# Fitting an antibody to a Streptomyces heme-binding protein

How do you grip a surface that mixes oily side chains, acids and exposed backbone? Hydrophobic groups favor burial, but a polar group that loses its water needs a new partner. An antibody Fv faces that problem at this site on a heme-binding protein from Streptomyces.

Target sequence: MRGSVTVLDAGGHLLGFRRDDAAVLISGETSTRKAYTALQLDTPTADLVELVRPDGLFHTLPTALDRPLLFLAGGVPLHRDGRLIGAIGFGGGAPEQDHRIVTAAIAEADLA

Starting design: VH: DVQLQESGPSLVKPSQTLSLTCSVTGDSVRSSLWSWIRKFPGNRLEYMGYVLSPRLKGYNPSLKSRISITRDTSKNQYYLDLNSVTTEDTATYYCANGYLDYWGQGTLVTVSA VL: DIVLTQSPATLSVTPGNSVSLSCRASQSIEKRLHWYQQKSHESPRLLIKYANRLESGIPSRFSGSGSGTDFTLSINSVETEDFGMYFCQQDYELLLTFGGGTKLEIK

A model of the two together, with the target as the first chain:
């Protein structure tokens, strides 16, 4: 695992962070922003990528807000009993690989 | 291929809530943006709003607090609720995807005493 | 809201002739303007997206042009199956809006 993972609670506060010693430094910021984005929108960031492209319906969203959003795959909201309890983000790999890492982690922890 | 089908009442009384269901096949409701549109007598189209997730949805300001669009990912359906209807809400209601390239067949809803 | 104004409201044409339908936006929408056809008792059908991209399965007699605020749908050699309503639609802002429509009818 060559990256960083960030876990946020439902209020956006840091619950956990880990960076692999070999991970690039920016992976910590990207994992955190992916988690934040997934939390704020209650949507996996993978589902937002195409929407924020120039021809997508949310094409103005990346530049409309002064917020730490990052529209790259690898952020996923966490639910327990149907309630949003937080989010997890992974940065450092290719976006679709980052998404698979977090979805696998969720499945292992029995969170959805 | 994506297919959408509206269902619900064809007649609603004034002041009641109009509730419609869109059933989606060929795509997952969870992973996409879904819309409601209506066409009034006289051929005017109005975009009513969309849903992507519980925190990412938007409504036409003309409908303000009267409208709610929700989804049920386990049934692969999404819904329109329009409160406090009047005869001016008589229209053909369509469900559609976010980019409006797939439409349901439409359902006429008449609001009448 | 972005207002789309279509003109004329009604256009009468003899089959075989060509027509142009106008859509004017209240502000620049770049090329984010789409054209739909709706025949009686049918759902709207997408003809052209992004001002000039013809959808798969739509006859080549349909074409679109324009950018910014002024857009045109052209139909070369109108056929009897082309009569019906035509709407423009923008998605530059997420509150999507439609033009008032042009009715294409037989002369």
């Amino acid at each position: 695992m060559r990256g960083s993972v960030t876990v946020l609670d439902a209020g956006g506060h840091l619950l956990g962070f880990r960076r692999d010693d070999a991970a690039v430094l920016i992976s910590g910021e990207t994992s955190t922003r992916k988690a934040y984005t997934a939390l704020q929108l209650d949507t996996p960031t993978a589902d937002l990528v195409e929407l924020v492209r120039p021809d997508g319906l949310f094409h103005t969203l990346p530049t409309a807000l002064d917020r730490p959003l990052l529209f790259l795959a690898g952020g996923v909201p966490l639910h327990r009993d149907g309630r949003l309890i937080g989010a997890i983000g992974f940065g450092g790999g290719a976006p679709e690989q980052d998404h698979r890492i977090v979805t696998a982690a969720i499945a292992e922890a029995d969170l959805a | 291929d994506v297919q959408l089908q509206e269902s619900g009442p064809s007649l609603v009384k004034p002041s009641q809530t109009l509730s419609l269901t869109c059933s989606v096949t060929g795509d997952s409701v969870r992973s996409s943006l879904w819309s409601w549109i209506r066409k009034f007598p006289g051929n005017r189209l109005e975009y009513m709003g969309y849903v992507l997730s519980p925190r990412l949805k938007g409504y036409n300001p003309s409908l303000k607090s009267r409208i709610s669009i929700t989804r049920d990912t386990s049934k692969n359906q999404y819904y329109l609720d329009l409160n406090s209807v009047t005869t001016e809400d008589t229209a053909t209601y369509y469900c559609a995807n976010g980019y409006l390239d797939y439409w349901g067949q439409g359902t006429l809803v008449t609001v009448s005493a | 809201d972005i207002v789309l104004t279509q003109s004329p409201a009604t256009l009468s044409v003899t089959p075989g002739n060509s027509v142009s339908l106008s859509c004017r936006a209240s502000q620049s929408i770049e090329k984010r303007l789409h054209w739909y056809q709706q025949k009686s008792h049918e759902s709207p059908r997408l003809l052209i997206k992004y001002a000039n991209r013809l959808e798969s399965g739509i006859p080549s007699r349909f074409s679109g042009s324009g950018s910014g605020t002024d857009f045109t749908l052209s139909i070369n050699s109108v056929e009897t199956e082309d009569f019906g309503m035509y709407f423009c639609q923008q998605d530059y802002e997420l509150l999507l809006t439609f033009g008032g429509g042009t009715k294409l009818e037989i002369k």

Numbering runs sequentially along each chain, and binder residues are marked VH or VL. All structures and outcomes here are computed, and none has been measured.

On the target, a loop presents hydrophobic Leu57 and Phe58, flanked by Asp55 and His59. A second patch runs from Leu39 to Thr43. The starting design meets the loop with both chains and the second patch with CDR-H2. Each round makes substitutions in the running best, initially this design, and is compared with it.

## 1. VH Gly98Trp and VH Tyr99Phe

How do VH Gly98Trp and VH Tyr99Phe change affinity for the target? They probably lower it sharply, and the running best stands.

In CDR-H3, VH Gly98 only grazes target Leu57, while VH Tyr99 lies against Leu51, Gly56 and Leu57 and hydrogen-bonds to the Leu57 backbone. The variant cannot be placed reliably on the target. Tryptophan may crowd the loop, or the lost hydroxyl may matter; the pair cannot tell us which.

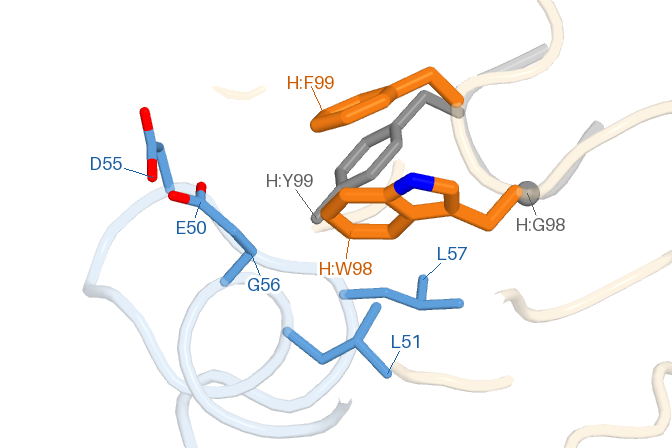
VH Gly98Trp and Tyr99Phe near target Leu51, Gly56 and Leu57, with old side chains gray, new ones orange and target residues blue. Throughout, dashed lines are the polar contacts of just the one model drawn; the text counts only contacts that most of the models share.

## 2. VH Leu33Phe and VH Arg55Phe

How do VH Leu33Phe and VH Arg55Phe alter the way the binder recognises the target? Predicted recognition worsens greatly, and neither is kept.

VH Leu33, in CDR-H1, sits against target Leu57 and Phe58. VH Arg55, in CDR-H2, hydrogen-bonds to the backbone of target Leu39 and touches Leu41, Asp42 and Leu84. No dependable complex emerges with the phenylalanines. Added bulk at one site and a missing hydrogen-bond donor at the other are both plausible causes.

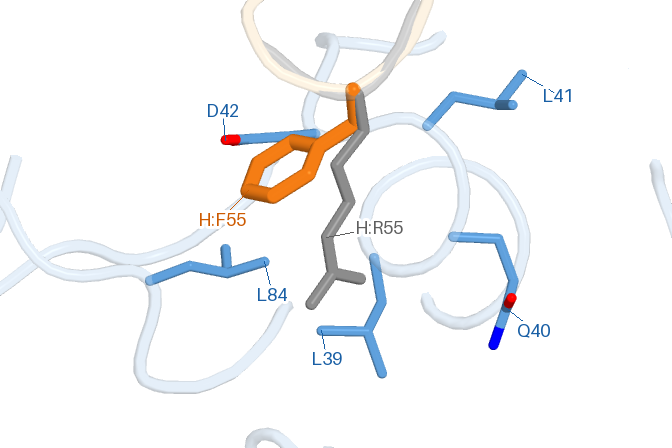
VH Arg55Phe, laid onto the earlier design's pose, near target Leu39, Leu41, Asp42 and Leu84.

## 3. VL Tyr50His

Does VL Tyr50His improve complementarity at the interface? No, predicted binding is about the same, so tyrosine stays.

VL Tyr50, in CDR-L2, rests on target Asp55 and hydrogen-bonds to its backbone. The shorter histidine only brushes that residue. Since losing the bond costs so little, it probably offers scant advantage over bonding to water.

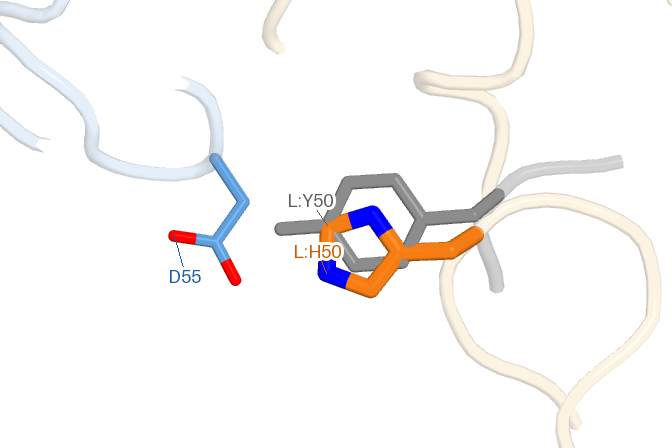
VL Tyr50His beside target Asp55.

## 4. VH Gly98Ser and VH Tyr99Asn

If the running best acquired VH Gly98Ser and VH Tyr99Asn, which way would binding move? Downward, most likely, so we leave both behind.

VH Ser98 skims target Leu51 and Leu57, and VH Asn99 makes no lasting contact. The ring's hydrophobic contacts and the bond to the Leu57 backbone are gone. VH Leu52 now reaches target Leu51 and VL Leu96 reaches Leu57, apparently without making up the loss. Asparagine may be too short, though serine could share the blame.

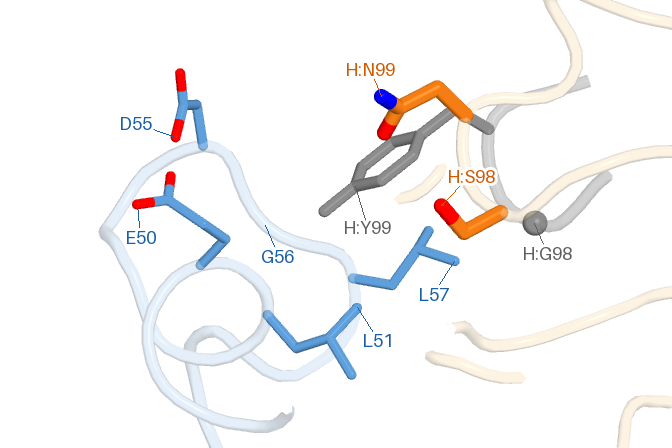
VH Gly98Ser and Tyr99Asn near target Leu51, Gly56 and Leu57.

## 5. VH Arg30Tyr

Does VH Arg30Tyr improve binding to the target? No, it is predicted to be roughly neutral, and arginine stays.

VH Arg30, in CDR-H1, has only a glancing contact with target Asp47, while tyrosine settles against Pro44. Aromatic rings often sit well on proline, but this one seems to add little at the rim of the site.

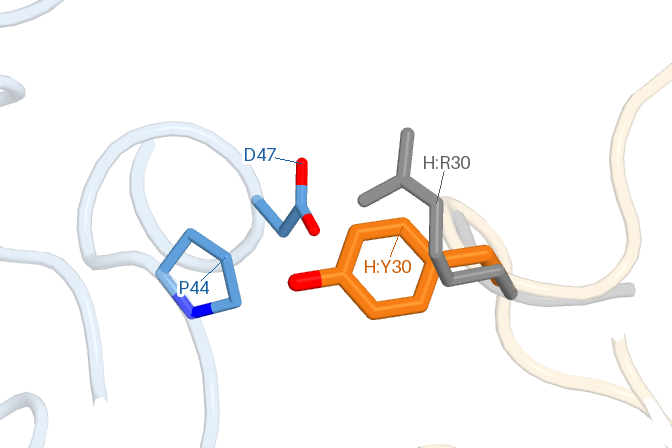
VH Arg30Tyr near target Pro44 and Asp47.

## 6. VH Tyr99Phe and VL Leu94Phe

How do VH Tyr99Phe and VL Leu94Phe change affinity? They probably lower it a great deal, and both are dropped.

VL Leu94, in CDR-L3, touches target Leu57 and Phe58, so both substitutions border Leu57. The variant has no trustworthy binding geometry. This is a second setback involving VH Phe99, which hints that the hydroxyl matters, but again a bulkier partner could be responsible.

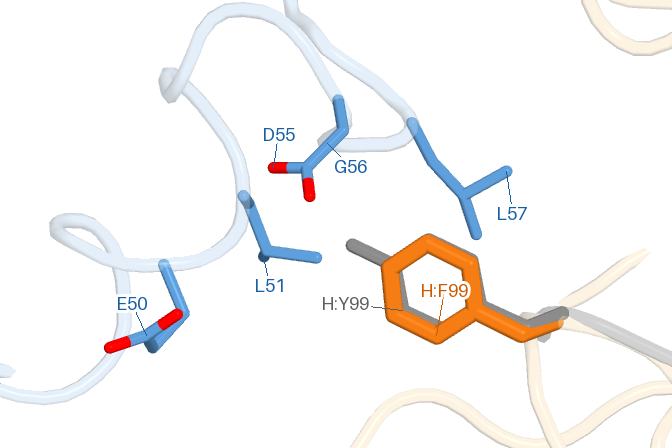
VH Tyr99Phe near target Leu51, Gly56 and Leu57.

## 7. VH Arg55Phe and VH Leu56Asn

How do VH Arg55Phe and VH Leu56Asn alter recognition? It worsens in the prediction, and the running best is unchanged.

VH Phe55 gives up the bond to the target Leu39 backbone and lies against Asp42, His79 and Gly82. VH Asn56 trades leucine's contacts with target Leu41 and Phe58 for a bond to the Leu41 backbone. VH Leu52 gains target Leu51 and Phe58, but VH Ser53 loses its bonds to the Leu41 backbone and Thr43. The disturbance to CDR-H2 seems to outweigh the new contacts.

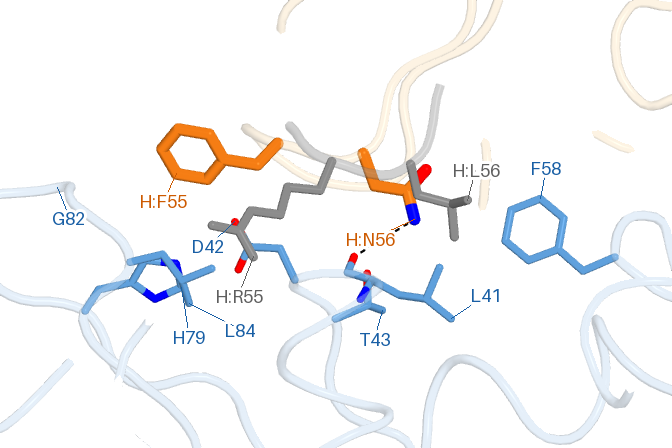
VH Arg55Phe and Leu56Asn near target Leu41, Asp42, Phe58, His79 and Gly82.

## 8. VH Ser53Asn and VL Leu94Gln

Do VH Ser53Asn and VL Leu94Gln improve complementarity? No, predicted binding worsens, and neither goes forward.

VH Ser53 hydrogen-bonds to target Thr43 and to the backbone of Leu41 and Asp42. Asparagine keeps only the Thr43 bond, and nearby VH Arg55 and Leu56 lose touch with target Leu41. VL Gln94 holds target Phe58 but releases Leu57. VH Leu33 picks up target Leu51, yet both patches appear loosened, and either could explain the decline.

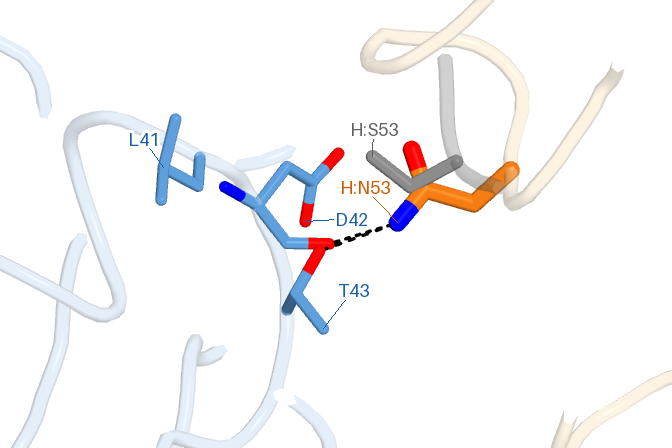
VH Ser53Asn beside target Leu41, Asp42 and Thr43.

## 9. VH Leu33Phe and VL Leu94Gln

Suppose the running best took on VH Leu33Phe and VL Leu94Gln: where would binding go? Steeply downward, most likely, so both are set aside.

Both leucines touch target Leu57 and Phe58, and without them the model settles on no convincing arrangement. VL Gln94 still allowed a defined complex in round 8, whereas neither variant with VH Phe33 does. That suggests a poor fit for the ring, without isolating it.

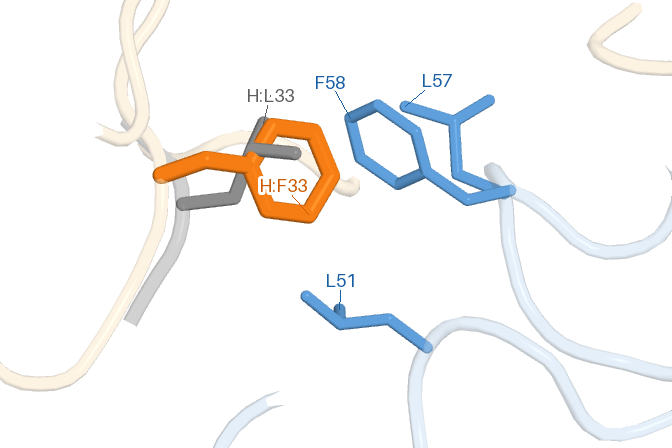
VH Leu33Phe near target Leu51, Leu57 and Phe58.

## 10. VH Arg55Phe and VL Arg32Ala

Do VH Arg55Phe and VL Arg32Ala improve binding? No, they are predicted to make it much worse, and both arginines stay.

VL Arg32, in CDR-L1, hydrogen-bonds to the backbone of target Pro54 and Gly56 and lies along Asp55 and His59. VH Arg55 similarly holds the target Leu39 backbone. Neither replacement side chain can donate a hydrogen bond, and the variant's placement is uncertain, perhaps because both patches lose a tether.

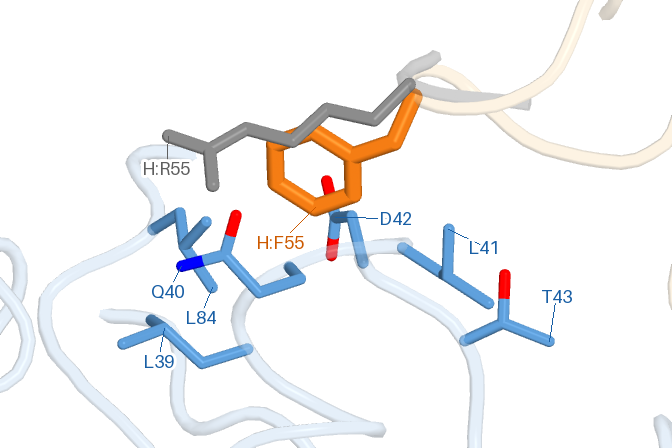
VH Arg55Phe, laid onto the earlier design's pose, near target Leu39, Leu41, Asp42 and Thr43.

## 11. VH Arg55Lys and VL Leu94Met

How do VH Arg55Lys and VL Leu94Met change affinity? They probably leave it about where it is, and neither is adopted.

VH Lys55 touches only target Asp42, while VL Met94 preserves the contacts with Leu57 and Phe58. VH Leu52 gains target Leu51. Notice that the Leu39 backbone bond disappears at no evident net cost. Positive charge near Asp42 may matter more than that bond, unless methionine is masking a loss.

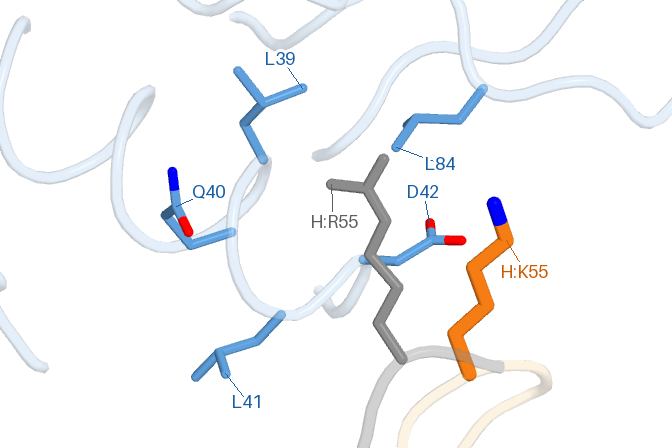
VH Arg55Lys near target Leu39, Leu41, Asp42 and Leu84.

## 12. VH Leu52Lys

How does VH Leu52Lys alter recognition? Predicted recognition improves, and this variant becomes the running best.

VH Leu52, in CDR-H2, touches target Thr43. Lysine keeps that contact and extends to Asp47, forming a salt bridge, while VH Arg55 adds a contact with target Gln40. The gain belongs to this single substitution, probably because lysine's hydrocarbon stem stands in for leucine while its charged tip finds an acid.

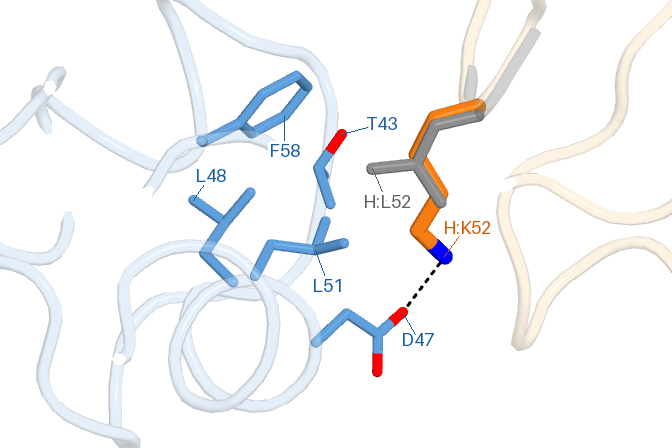
VH Leu52Lys near target Thr43 and Asp47.

## 13. VL Tyr50His and VL Leu94Met

Do VL Tyr50His and VL Leu94Met improve complementarity? Yes, predicted binding improves, and both join VH Lys52 in the running best.

VL His50 again loses the bond to target Asp55, and VL Met94 here touches Phe58 but not Leu57. VH Tyr99 gains a hydrogen bond to target Glu50, which may help. Both substitutions appeared in neutral rounds before VH Lys52 arrived, and their own contacts do not explain this gain.

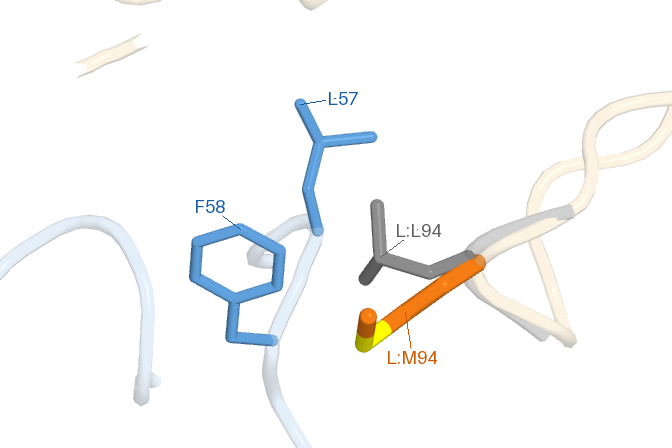
VL Leu94Met beside target Leu57 and Phe58.

## 14. VH Pro54Gln and VL Tyr92Asn

If the running best acquired VH Pro54Gln and VL Tyr92Asn, which way would binding move? Upward, most likely, and both are carried forward.

In CDR-H2, VH Gln54 is as marginal to target Asp42 as proline was. In CDR-L3, VL Asn92 loses the ring's contact with target His59 but keeps the hydrogen bond, which comes from the binder's backbone. The contacts offer no reason for the improvement. Removing proline might relax CDR-H2, but that is conjecture.

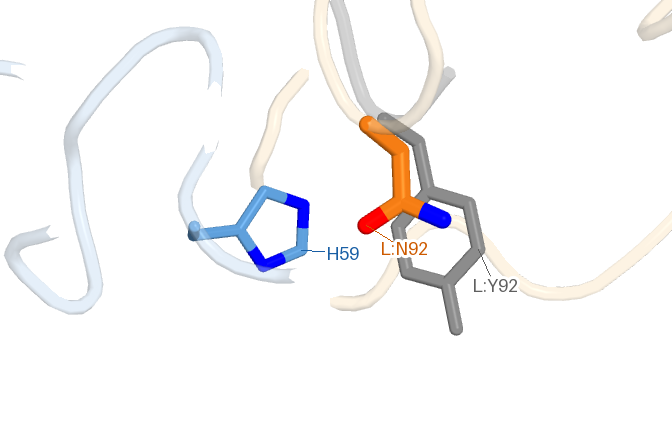
VL Tyr92Asn beside target His59.

## 15. VH Leu33Tyr and VL Met94Leu

Do VH Leu33Tyr and VL Met94Leu improve binding? No, predicted binding is far worse, and the running best holds.

VH Tyr33 keeps target Leu57 but exchanges Phe58 for Leu51. VL Met94 touches both Leu57 and Phe58 in the current running best, and leucine does the same. Suspicion therefore falls mainly on tyrosine, especially as every variant with a ring at VH position 33 has fared badly, though always with a second substitution.

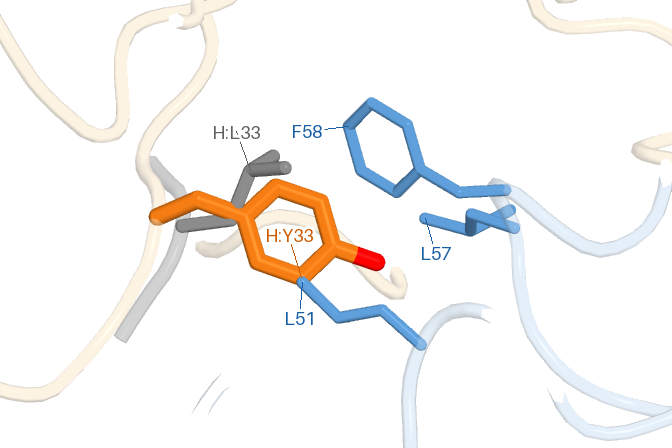
VH Leu33Tyr near target Leu51, Leu57 and Phe58.

## 16. VL Arg32Glu

How does VL Arg32Glu change affinity? It probably lowers it drastically, so arginine stays.

VL Arg32 now hydrogen-bonds to the backbone of target Pro54, Asp55 and Gly56 and touches His59. Glutamate retains only a contact with Asp55. It cannot donate to backbone carbonyls and brings negative charge next to an acid, both likely costs. The missing donor would also fit the alanine result in round 10.

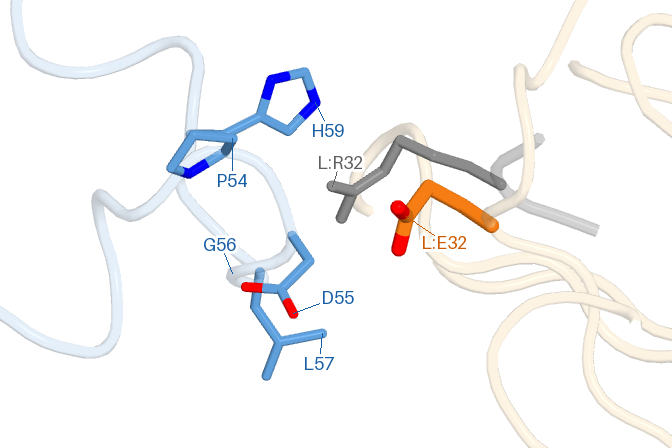
VL Arg32Glu near target Pro54, Asp55, Gly56 and His59.

## What this target wants

The best design overall comes from round 14 and carries VH Leu52Lys and Pro54Gln with VL Tyr50His, Tyr92Asn and Leu94Met. It is predicted to bind far better than the start, through a confidently modelled interface.

Final design: VH: DVQLQESGPSLVKPSQTLSLTCSVTGDSVRSSLWSWIRKFPGNRLEYMGYVKSQRLKGYNPSLKSRISITRDTSKNQYYLDLNSVTTEDTATYYCANGYLDYWGQGTLVTVSA VL: DIVLTQSPATLSVTPGNSVSLSCRASQSIEKRLHWYQQKSHESPRLLIKHANRLESGIPSRFSGSGSGTDFTLSINSVETEDFGMYFCQQDNEMLLTFGGGTKLEIK

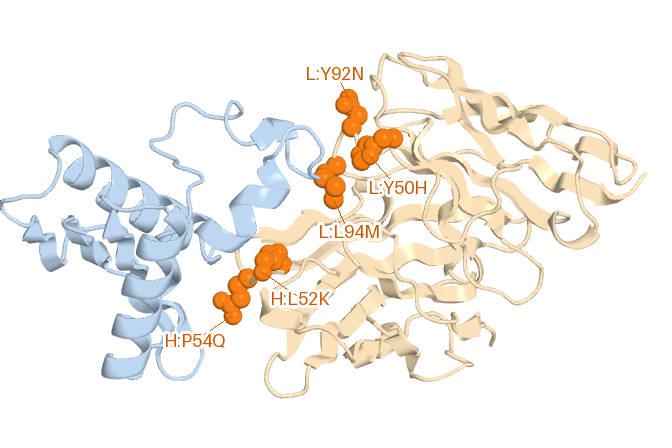
The whole final complex, with the target pale blue, the binder pale orange and side chains that differ from the start as orange spheres.

Around target Leu57 and Phe58, the predictions favor aliphatic side chains: leucine at VH 33 and methionine or leucine at VL 94. They retain tyrosine at VH 99, where it combines hydrophobic contact with a bond to the target backbone. This support comes from paired substitutions, so individual contributions remain uncertain.

The clearest preferences are for positive charge: arginine at VL 32 to engage the target backbone from Pro54 to Gly56, and lysine at VH 52 to meet Asp47. Near target Asp42, the predictions lean toward a small serine at VH 53 and arginine or lysine at VH 55. VH 30, VH 54, VL 50 and VL 92 appear more forgiving.

They disfavor an acid at VL 32 and variants that introduce rings at VH 33, VH 55, VH 98 or VL 94. Overall, they favor a close aliphatic fit around the hydrophobic loop, bordered by hydrogen-bond donors and positive charges that reach the target's backbone and acids.